Biochemist: The target is a tRNA-specific adenosine deaminase from Alphaproteobacteria.

Target sequence: MMFNSPFKSRYMDLAINKAREAYRNGEVPVGAVIVNNEGEIVESAANSTISNHNPTDHAEMIVIRKVLRKLSVNRLDFCDLYVTLQPCPMCSHAISLTRIRRLYFGAYDKSYNLSDYSNHQKNFYKPEIVSGLSEDKCSRLLKDFFRELR

Starting minibinder: SILESLSPEAKRRLRALLYYEPEYPYPVREAIIEVLVEEAGDERLREEYARNIPAIVAAAREVLARQ

This is the structural model for those sequences.
Amino acid sequence: MMFNSPFKSRYMDLAINKAREAYRNGEVPVGAVIVNNEGEIVESAANSTISNHNPTDHAEMIVIRKVLRKLSVNRLDFCDLYVTLQPCPMCSHAISLTRIRRLYFGAYDKSYNLSDYSNHQKNFYKPEIVSGLSEDKCSRLLKDFFRELR
Amino acid sequence: SILESLSPEAKRRLRALLYYEPEYPYPVREAIIEVLVEEAGDERLREEYARNIPAIVAAAREVLARQ
């Protein structure tokens, strides 16, 4: 009788827990989880731009690099990515390059004012996108971080 | 202007927020507006600050860089 209908919610909840970890470490609270096609969590990461002294160390970039290294592969077309915030252009491109099968994200980035058409973009692979998962939780965490920032 | 009369804590908050503004403009600008409304003690100013937020961010960078 048990049905696994909440699997996607569970993975986003894990990403949110990584975002809370980032929050506690003074990082912008973004978390990410990569899941394989068997439903196994392969890796997770928290935003670490301050801790790592690297403004490109977004949660998505960290978790992608961890999975590629761990599995010794060049493509993640058997993987889904869960992230608490809509990926920025940098992370969106990394997602495309690695051929991630599905992208799930929580909060929208309403300032997303793309110059994706910088006139020389080629056809990029685009994952299947499912958005708005736990949007209120994900958005609240970001708002709280910046409102409480001292 | 409100920016030049900010309390020391508000200045500290704005400096921290401005560090993140280029990367997370929407949530950061919302927080900047909150700081300014709190400093002014006047919720009616919220929409005016929101309309002028790009200019306010630029002015805040200049004012806070002097300190």

Every structure and binding outcome discussed here is computed, not measured. What does E9→R do in the binder's first helix?

Structural biologist: It is predicted to diminish binding. E9 only grazes the target's R150. Arginine finds no lasting partner, and binder R13 also loses contact with R150. The added positive charge probably repels that target arginine, so the starting design remains the parent.

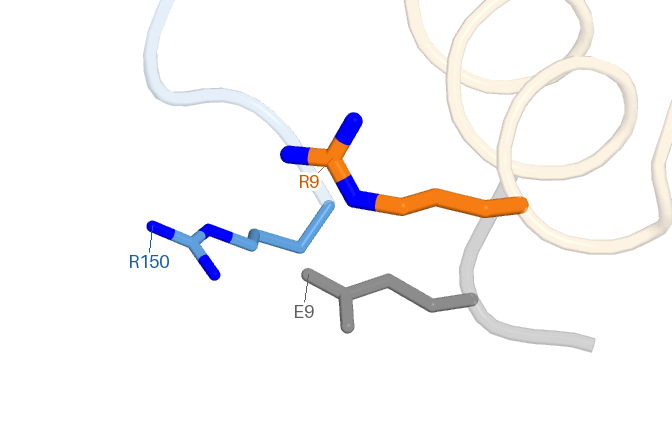
E9→R beside target R150, with the old side chain gray, the new one orange and target residues blue. Each close-up shows one of several predicted models, with close polar atoms joined by dashes; a bond that most other predictions lack is treated as absent in the text.

Biochemist: What about A31→V, in the second helix?

Structural biologist: That brings a large predicted gain. Alanine touches only the target's F146, while valine also reaches K143 and R147. Its extra methyl groups plausibly fill space between the ring and those long side chains. Elsewhere, binder Y26 gains packing and a backbone hydrogen bond with target D109, and binder E30 forms a salt bridge with K143. This mutant becomes the parent.

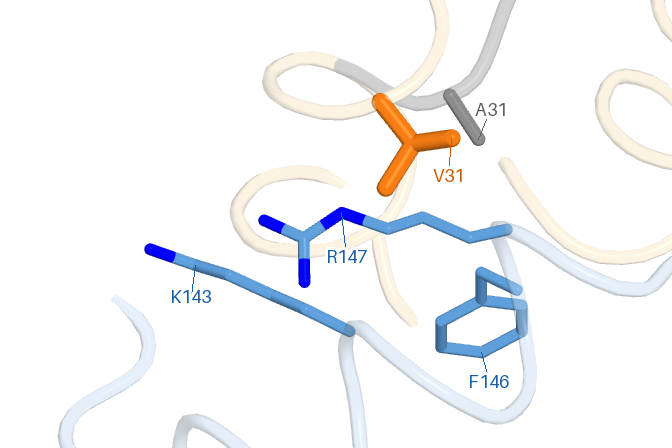
A31→V with target K143, F146 and R147.

Biochemist: How does E9→K fare on that background?

Structural biologist: It gives a predicted loss. In this parent, E9 lies against target R150 and forms a salt bridge with it. Lysine makes no stable contact, and binder R13 stops packing against R150. Both positive replacements do worse, which suggests that charge is the problem.

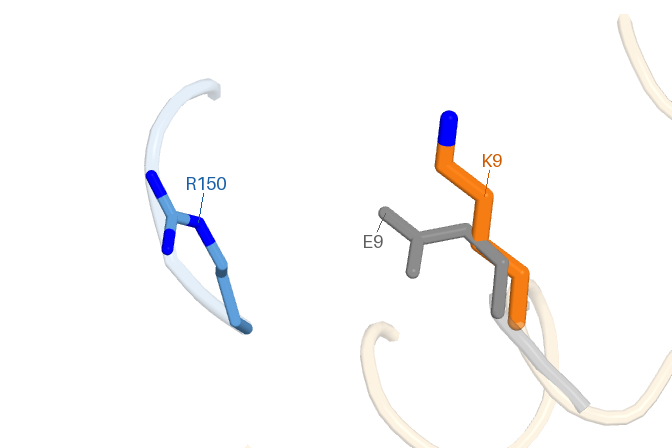
E9→K beside target R150.

Biochemist: And removing a hydroxyl with Y26→F, early in the second helix?

Structural biologist: Predicted binding is essentially unchanged. Phenylalanine preserves the packing against target D109 and K110, along with the backbone hydrogen bond to D109. The hydroxyl appears dispensable, but with no clear benefit from removing it, the parent keeps tyrosine.

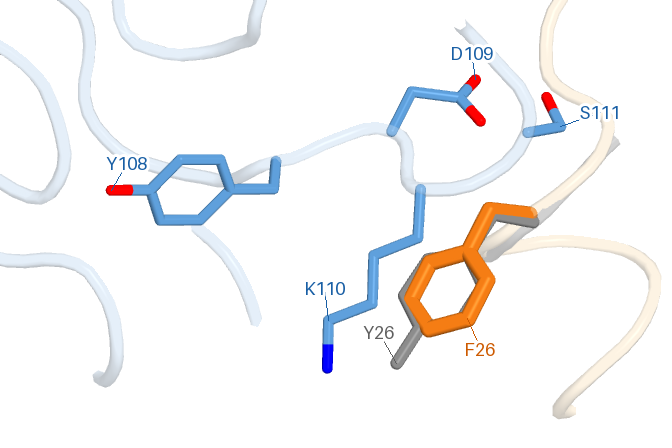
Y26→F with target Y108, D109, K110 and S111.

Biochemist: What happens with E30→L, a turn further along?

Structural biologist: A large loss is predicted. Leucine cannot replace glutamate's salt bridge with target K143, and the mutant cannot be placed reliably on the target. Putting a hydrophobic group in charged surroundings may be costly, though the result doesn't show that the bridge itself is essential.

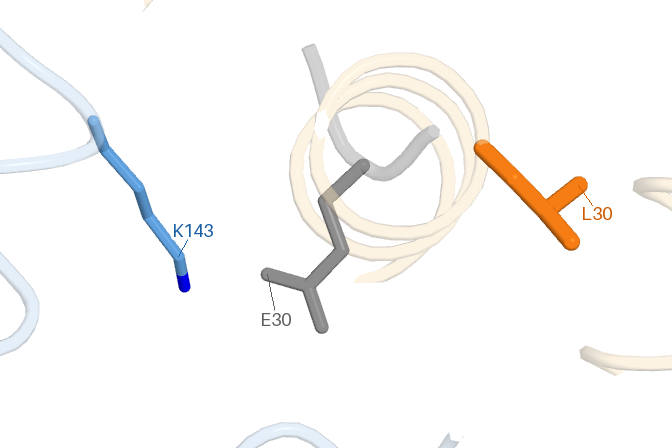
E30→L near target K143, with the mutant overlaid on the parent's pose.

Biochemist: What does L17→Y do in the first helix?

Structural biologist: It is predicted to diminish binding sharply. Leucine rests against target F146, whereas the tyrosine mutant has no dependable binding arrangement. A longer, rigid side chain with a polar tip may not fit the space that leucine occupies.

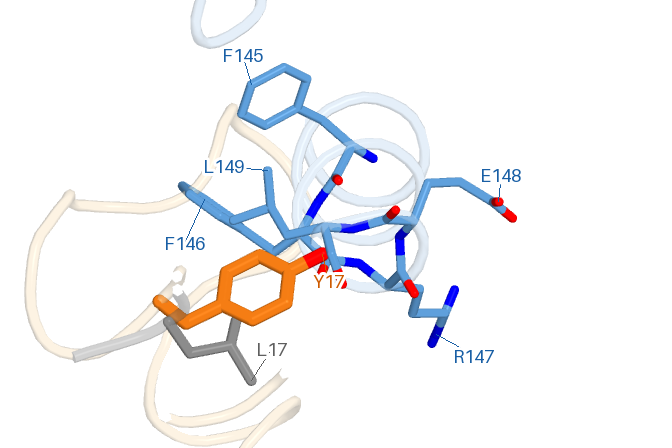
L17→Y overlaid on the parent's pose, with target residues F145 through L149.

Biochemist: And its neighbour, A16→Y?

Structural biologist: That is a large predicted loss too. Alanine touches target L149. Tyrosine packs against target F146, E148, L149 and R150, and hydrogen-bonds to the backbone of F145 and E148. However, binder E9 loses its salt bridge with R150, and binder R13 loses its packing there. The bulky ring may disturb the target's tail at a cost the new contacts cannot repay.

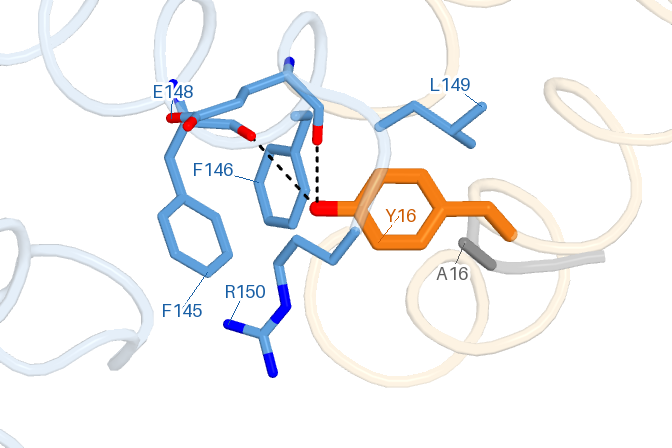
A16→Y with target F145, F146, E148, L149 and R150.

Biochemist: How about P27→W, in the second helix?

Structural biologist: It is predicted to boost binding. Proline touches only target F146, while tryptophan also reaches L85, A107, S139, L142 and K143. The broad indole ring seems to cover a largely nonpolar patch that proline leaves unused. Binder Y26 leaves target D109 and makes its backbone hydrogen bond with S111 instead, and binder E30 loses its bridge to K143. Despite that, this mutant becomes the parent, carrying A31→V/P27→W.

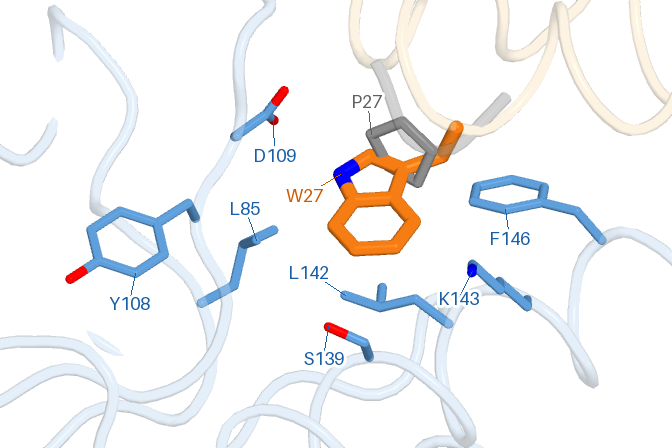
P27→W with target residues including L85, S139, L142, K143 and F146.

Biochemist: What does Y26→D do next to that tryptophan?

Structural biologist: The predicted loss is large. Tyrosine packs against target K110 and S111, and with aspartate the binder's placement becomes uncertain. An acid might look attractive near a lysine, but phenylalanine's earlier tolerance suggests that ring packing matters more.

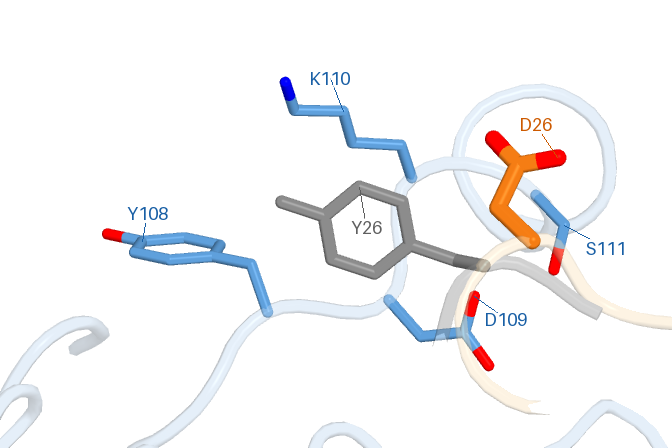
Y26→D with target Y108, D109, K110 and S111.

Biochemist: And shortening an acid, with E9→D?

Structural biologist: Predicted binding holds about steady. Aspartate keeps the salt bridge with target R150. Taken with the arginine and lysine mutants, this suggests that charge matters more here than length. The parent retains glutamate.

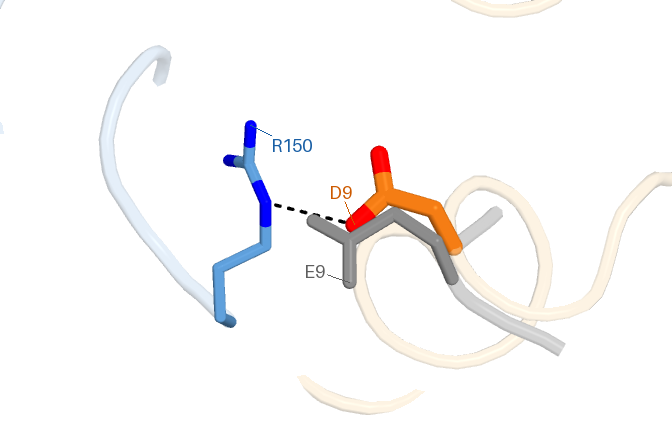
E9→D beside target R150.

Biochemist: What comes of V28→F in the binder's second helix?

Structural biologist: It is expected to diminish binding greatly. The binder's valine sits against target F146, and the mutant yields no trustworthy complex. Phenylalanine is also hydrophobic, so its bulk is the likelier difficulty.

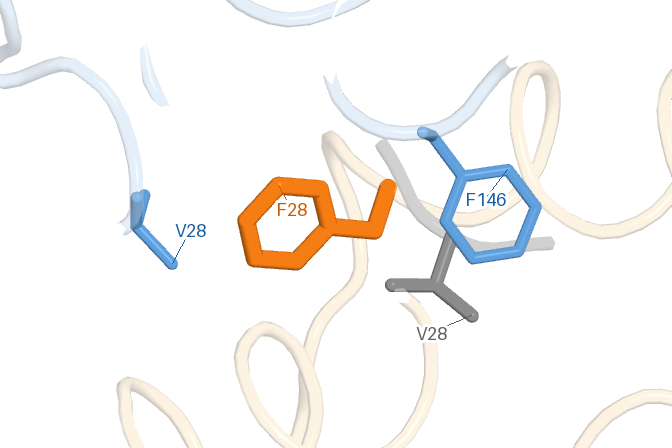
Binder V28→F with the target's own V28 and F146.

Biochemist: Back in the first helix, what about L17→E?

Structural biologist: A large predicted loss follows. Leucine's contact with target F146 gives way to an uncertain binding mode. Burying a carboxylate against that ring would probably be costly. Since tyrosine also does poorly, this position seems to suit a moderately sized, nonpolar side chain.

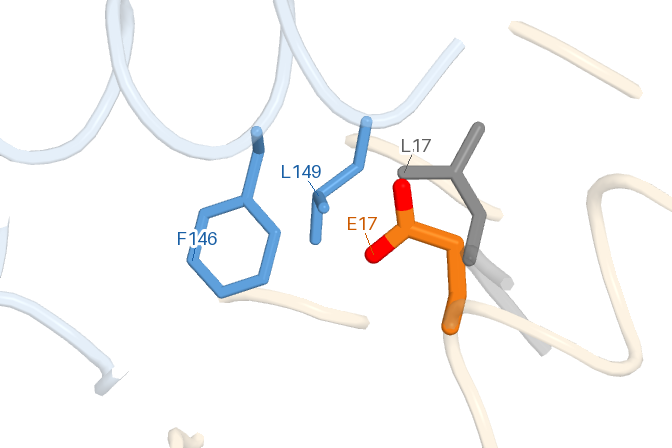
L17→E with target F146 and L149.

Biochemist: And Y24→D, in the loop between those helices?

Structural biologist: It is predicted to diminish binding substantially. Tyrosine nestles among target V28, L85 and F146, whereas aspartate merely brushes target Y112. Nearby contacts rearrange: binder Y20 leaves target F145, binder P25 moves from target S111 to F146, and binder E23 replaces Y26 in backbone hydrogen bonding with S111. The ring probably anchors the loop on a hydrophobic surface that a short acid cannot cover.

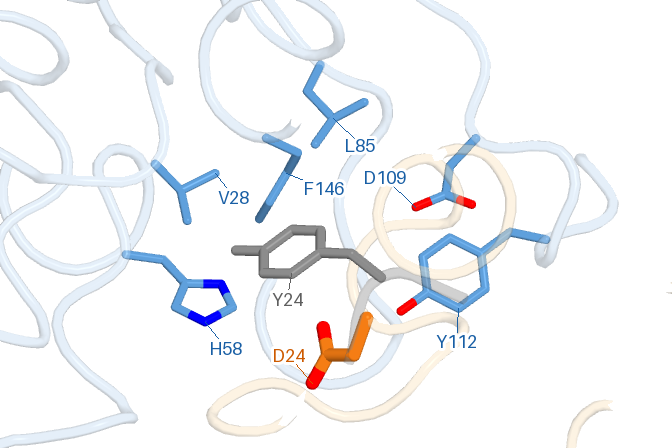
Y24→D with target residues including V28, L85, Y112 and F146.

Biochemist: How does the binder take V28→K?

Structural biologist: With a large predicted loss. Lysine touches target F146 just as valine does, so the contacts alone don't explain it. A long, charged side chain may be hard to accommodate in a tight nonpolar space.

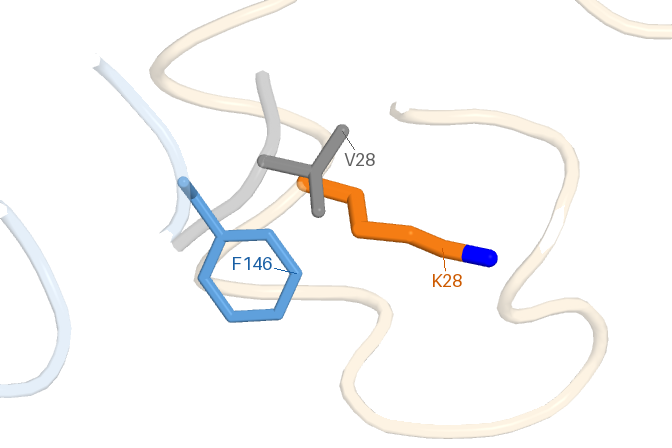
Binder V28→K beside target F146.

Biochemist: And V28→W at the same position?

Structural biologist: Again the predicted loss is large. In place of valine's packing against target F146, there is no convincing docked arrangement. Phenylalanine, lysine and tryptophan differ chemically but are all bigger than valine, which points to limited room.

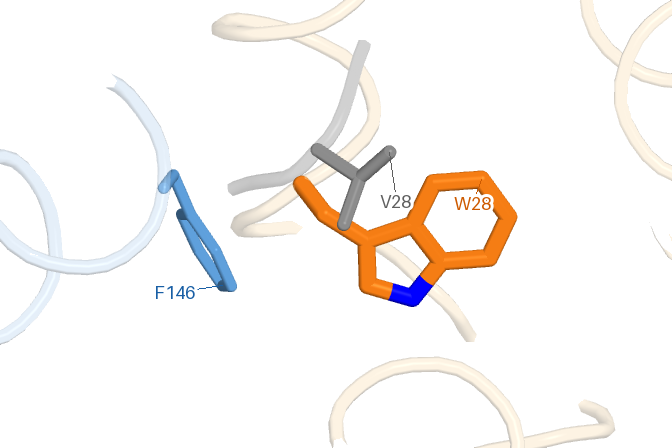
Binder V28→W beside target F146.

Biochemist: What does E34→L do, further down the second helix?

Structural biologist: It is predicted to diminish binding severely. In the parent, E34 forms a salt bridge with target R147. Leucine cannot supply that pairing, and the mutant's position on the target is unresolved. The acid may help secure this edge of the interface.

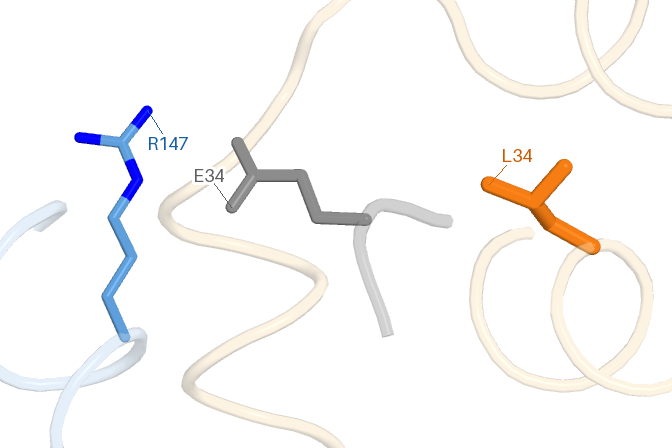
E34→L near target R147, with the mutant overlaid on the parent's pose.

Biochemist: What about Y20→R, in the first helix?

Structural biologist: That produces a large predicted loss. Tyrosine lies against target V28, F145, F146 and L149. Arginine keeps V28 but otherwise turns to target N47, T49 and H58, hydrogen-bonding with N47 and H58. The binder shifts, and its P25 loses contact with target S111. The new polar contacts apparently cannot make up for the lost aromatic packing.

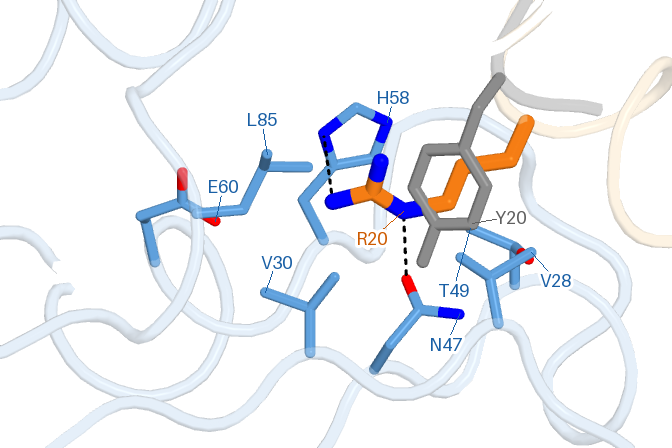
Y20→R with the parent overlaid on the new pose, near target residues including V28, N47, T49 and H58.

Biochemist: How does V31→K compare with the parent?

Structural biologist: It is expected to diminish binding markedly. Lysine still packs against target F146 and R147, but binder E34 loses its salt bridge with R147. The new positive charge may repel that arginine or compete for the glutamate, neither of which alanine or valine would do.

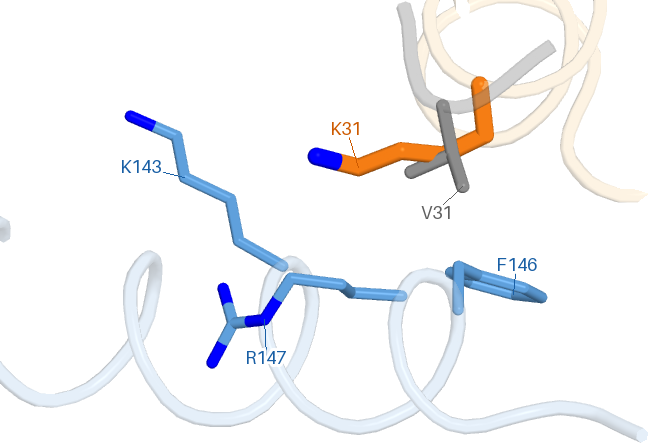
V31→K with target K143, F146 and R147.

Biochemist: And Y26→A?

Structural biologist: The prediction is a large loss. Alanine removes the ring that lies along target K110 and S111, and no reliable complex emerges. It could in principle still make the backbone hydrogen bond, so this result, like those for phenylalanine and aspartate, suggests that the ring is what counts.

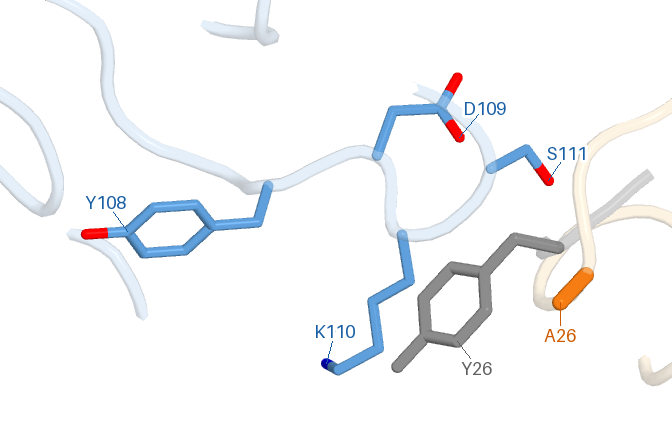
Y26→A with target Y108, D109, K110 and S111.

Biochemist: Which design comes out best overall?

Structural biologist: The A31→V/P27→W mutant, with a large predicted gain over the start and a confidently modelled interface.

Its sequence: SILESLSPEAKRRLRALLYYEPEYPYWVREVIIEVLVEEAGDERLREEYARNIPAIVAAAREVLARQ

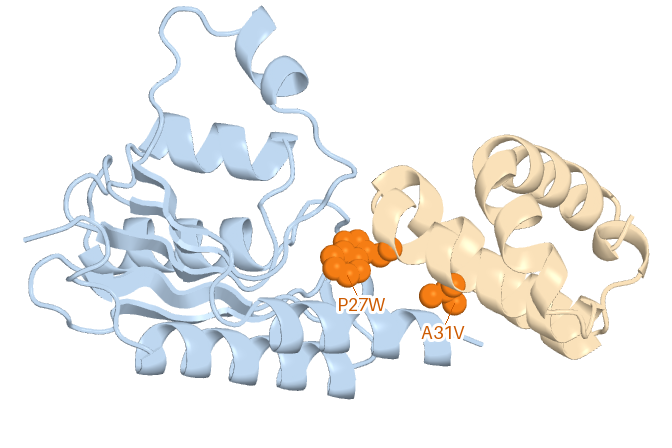
The final complex, with the target pale blue, the binder pale orange and the mutated side chains W27 and V31 as orange spheres.

Biochemist: So what does this target want from a binder?

Structural biologist: The predictions favor a close-fitting hydrophobic cluster around target F146, built from binder L17, Y20, Y24, W27, V28 and V31. Added bulk helps in particular places: tryptophan at 27 reaches toward target L85 and L142, and valine at 31 toward R147. Elsewhere on the binder, they favor aromatic rings at 20, 24 and 26, leucine at 17, and compact side chains at 16 and 28.

Around that cluster, they favor acids facing the target's basic residues: glutamate or aspartate at binder position 9 for R150, and glutamate at 34 for R147. Glutamate also looks safer than leucine at 30, although its salt bridge is absent from the final model.

They argue against positive charge at binder positions 9 and 31, charged replacements in the cluster, oversized side chains at 16, 17 and 28, and removing the rings at 20, 24 and 26. Extra hydrogen bonds offer no predicted advantage in these mutants when they come with a poorer fit around the target's F146 and its tail.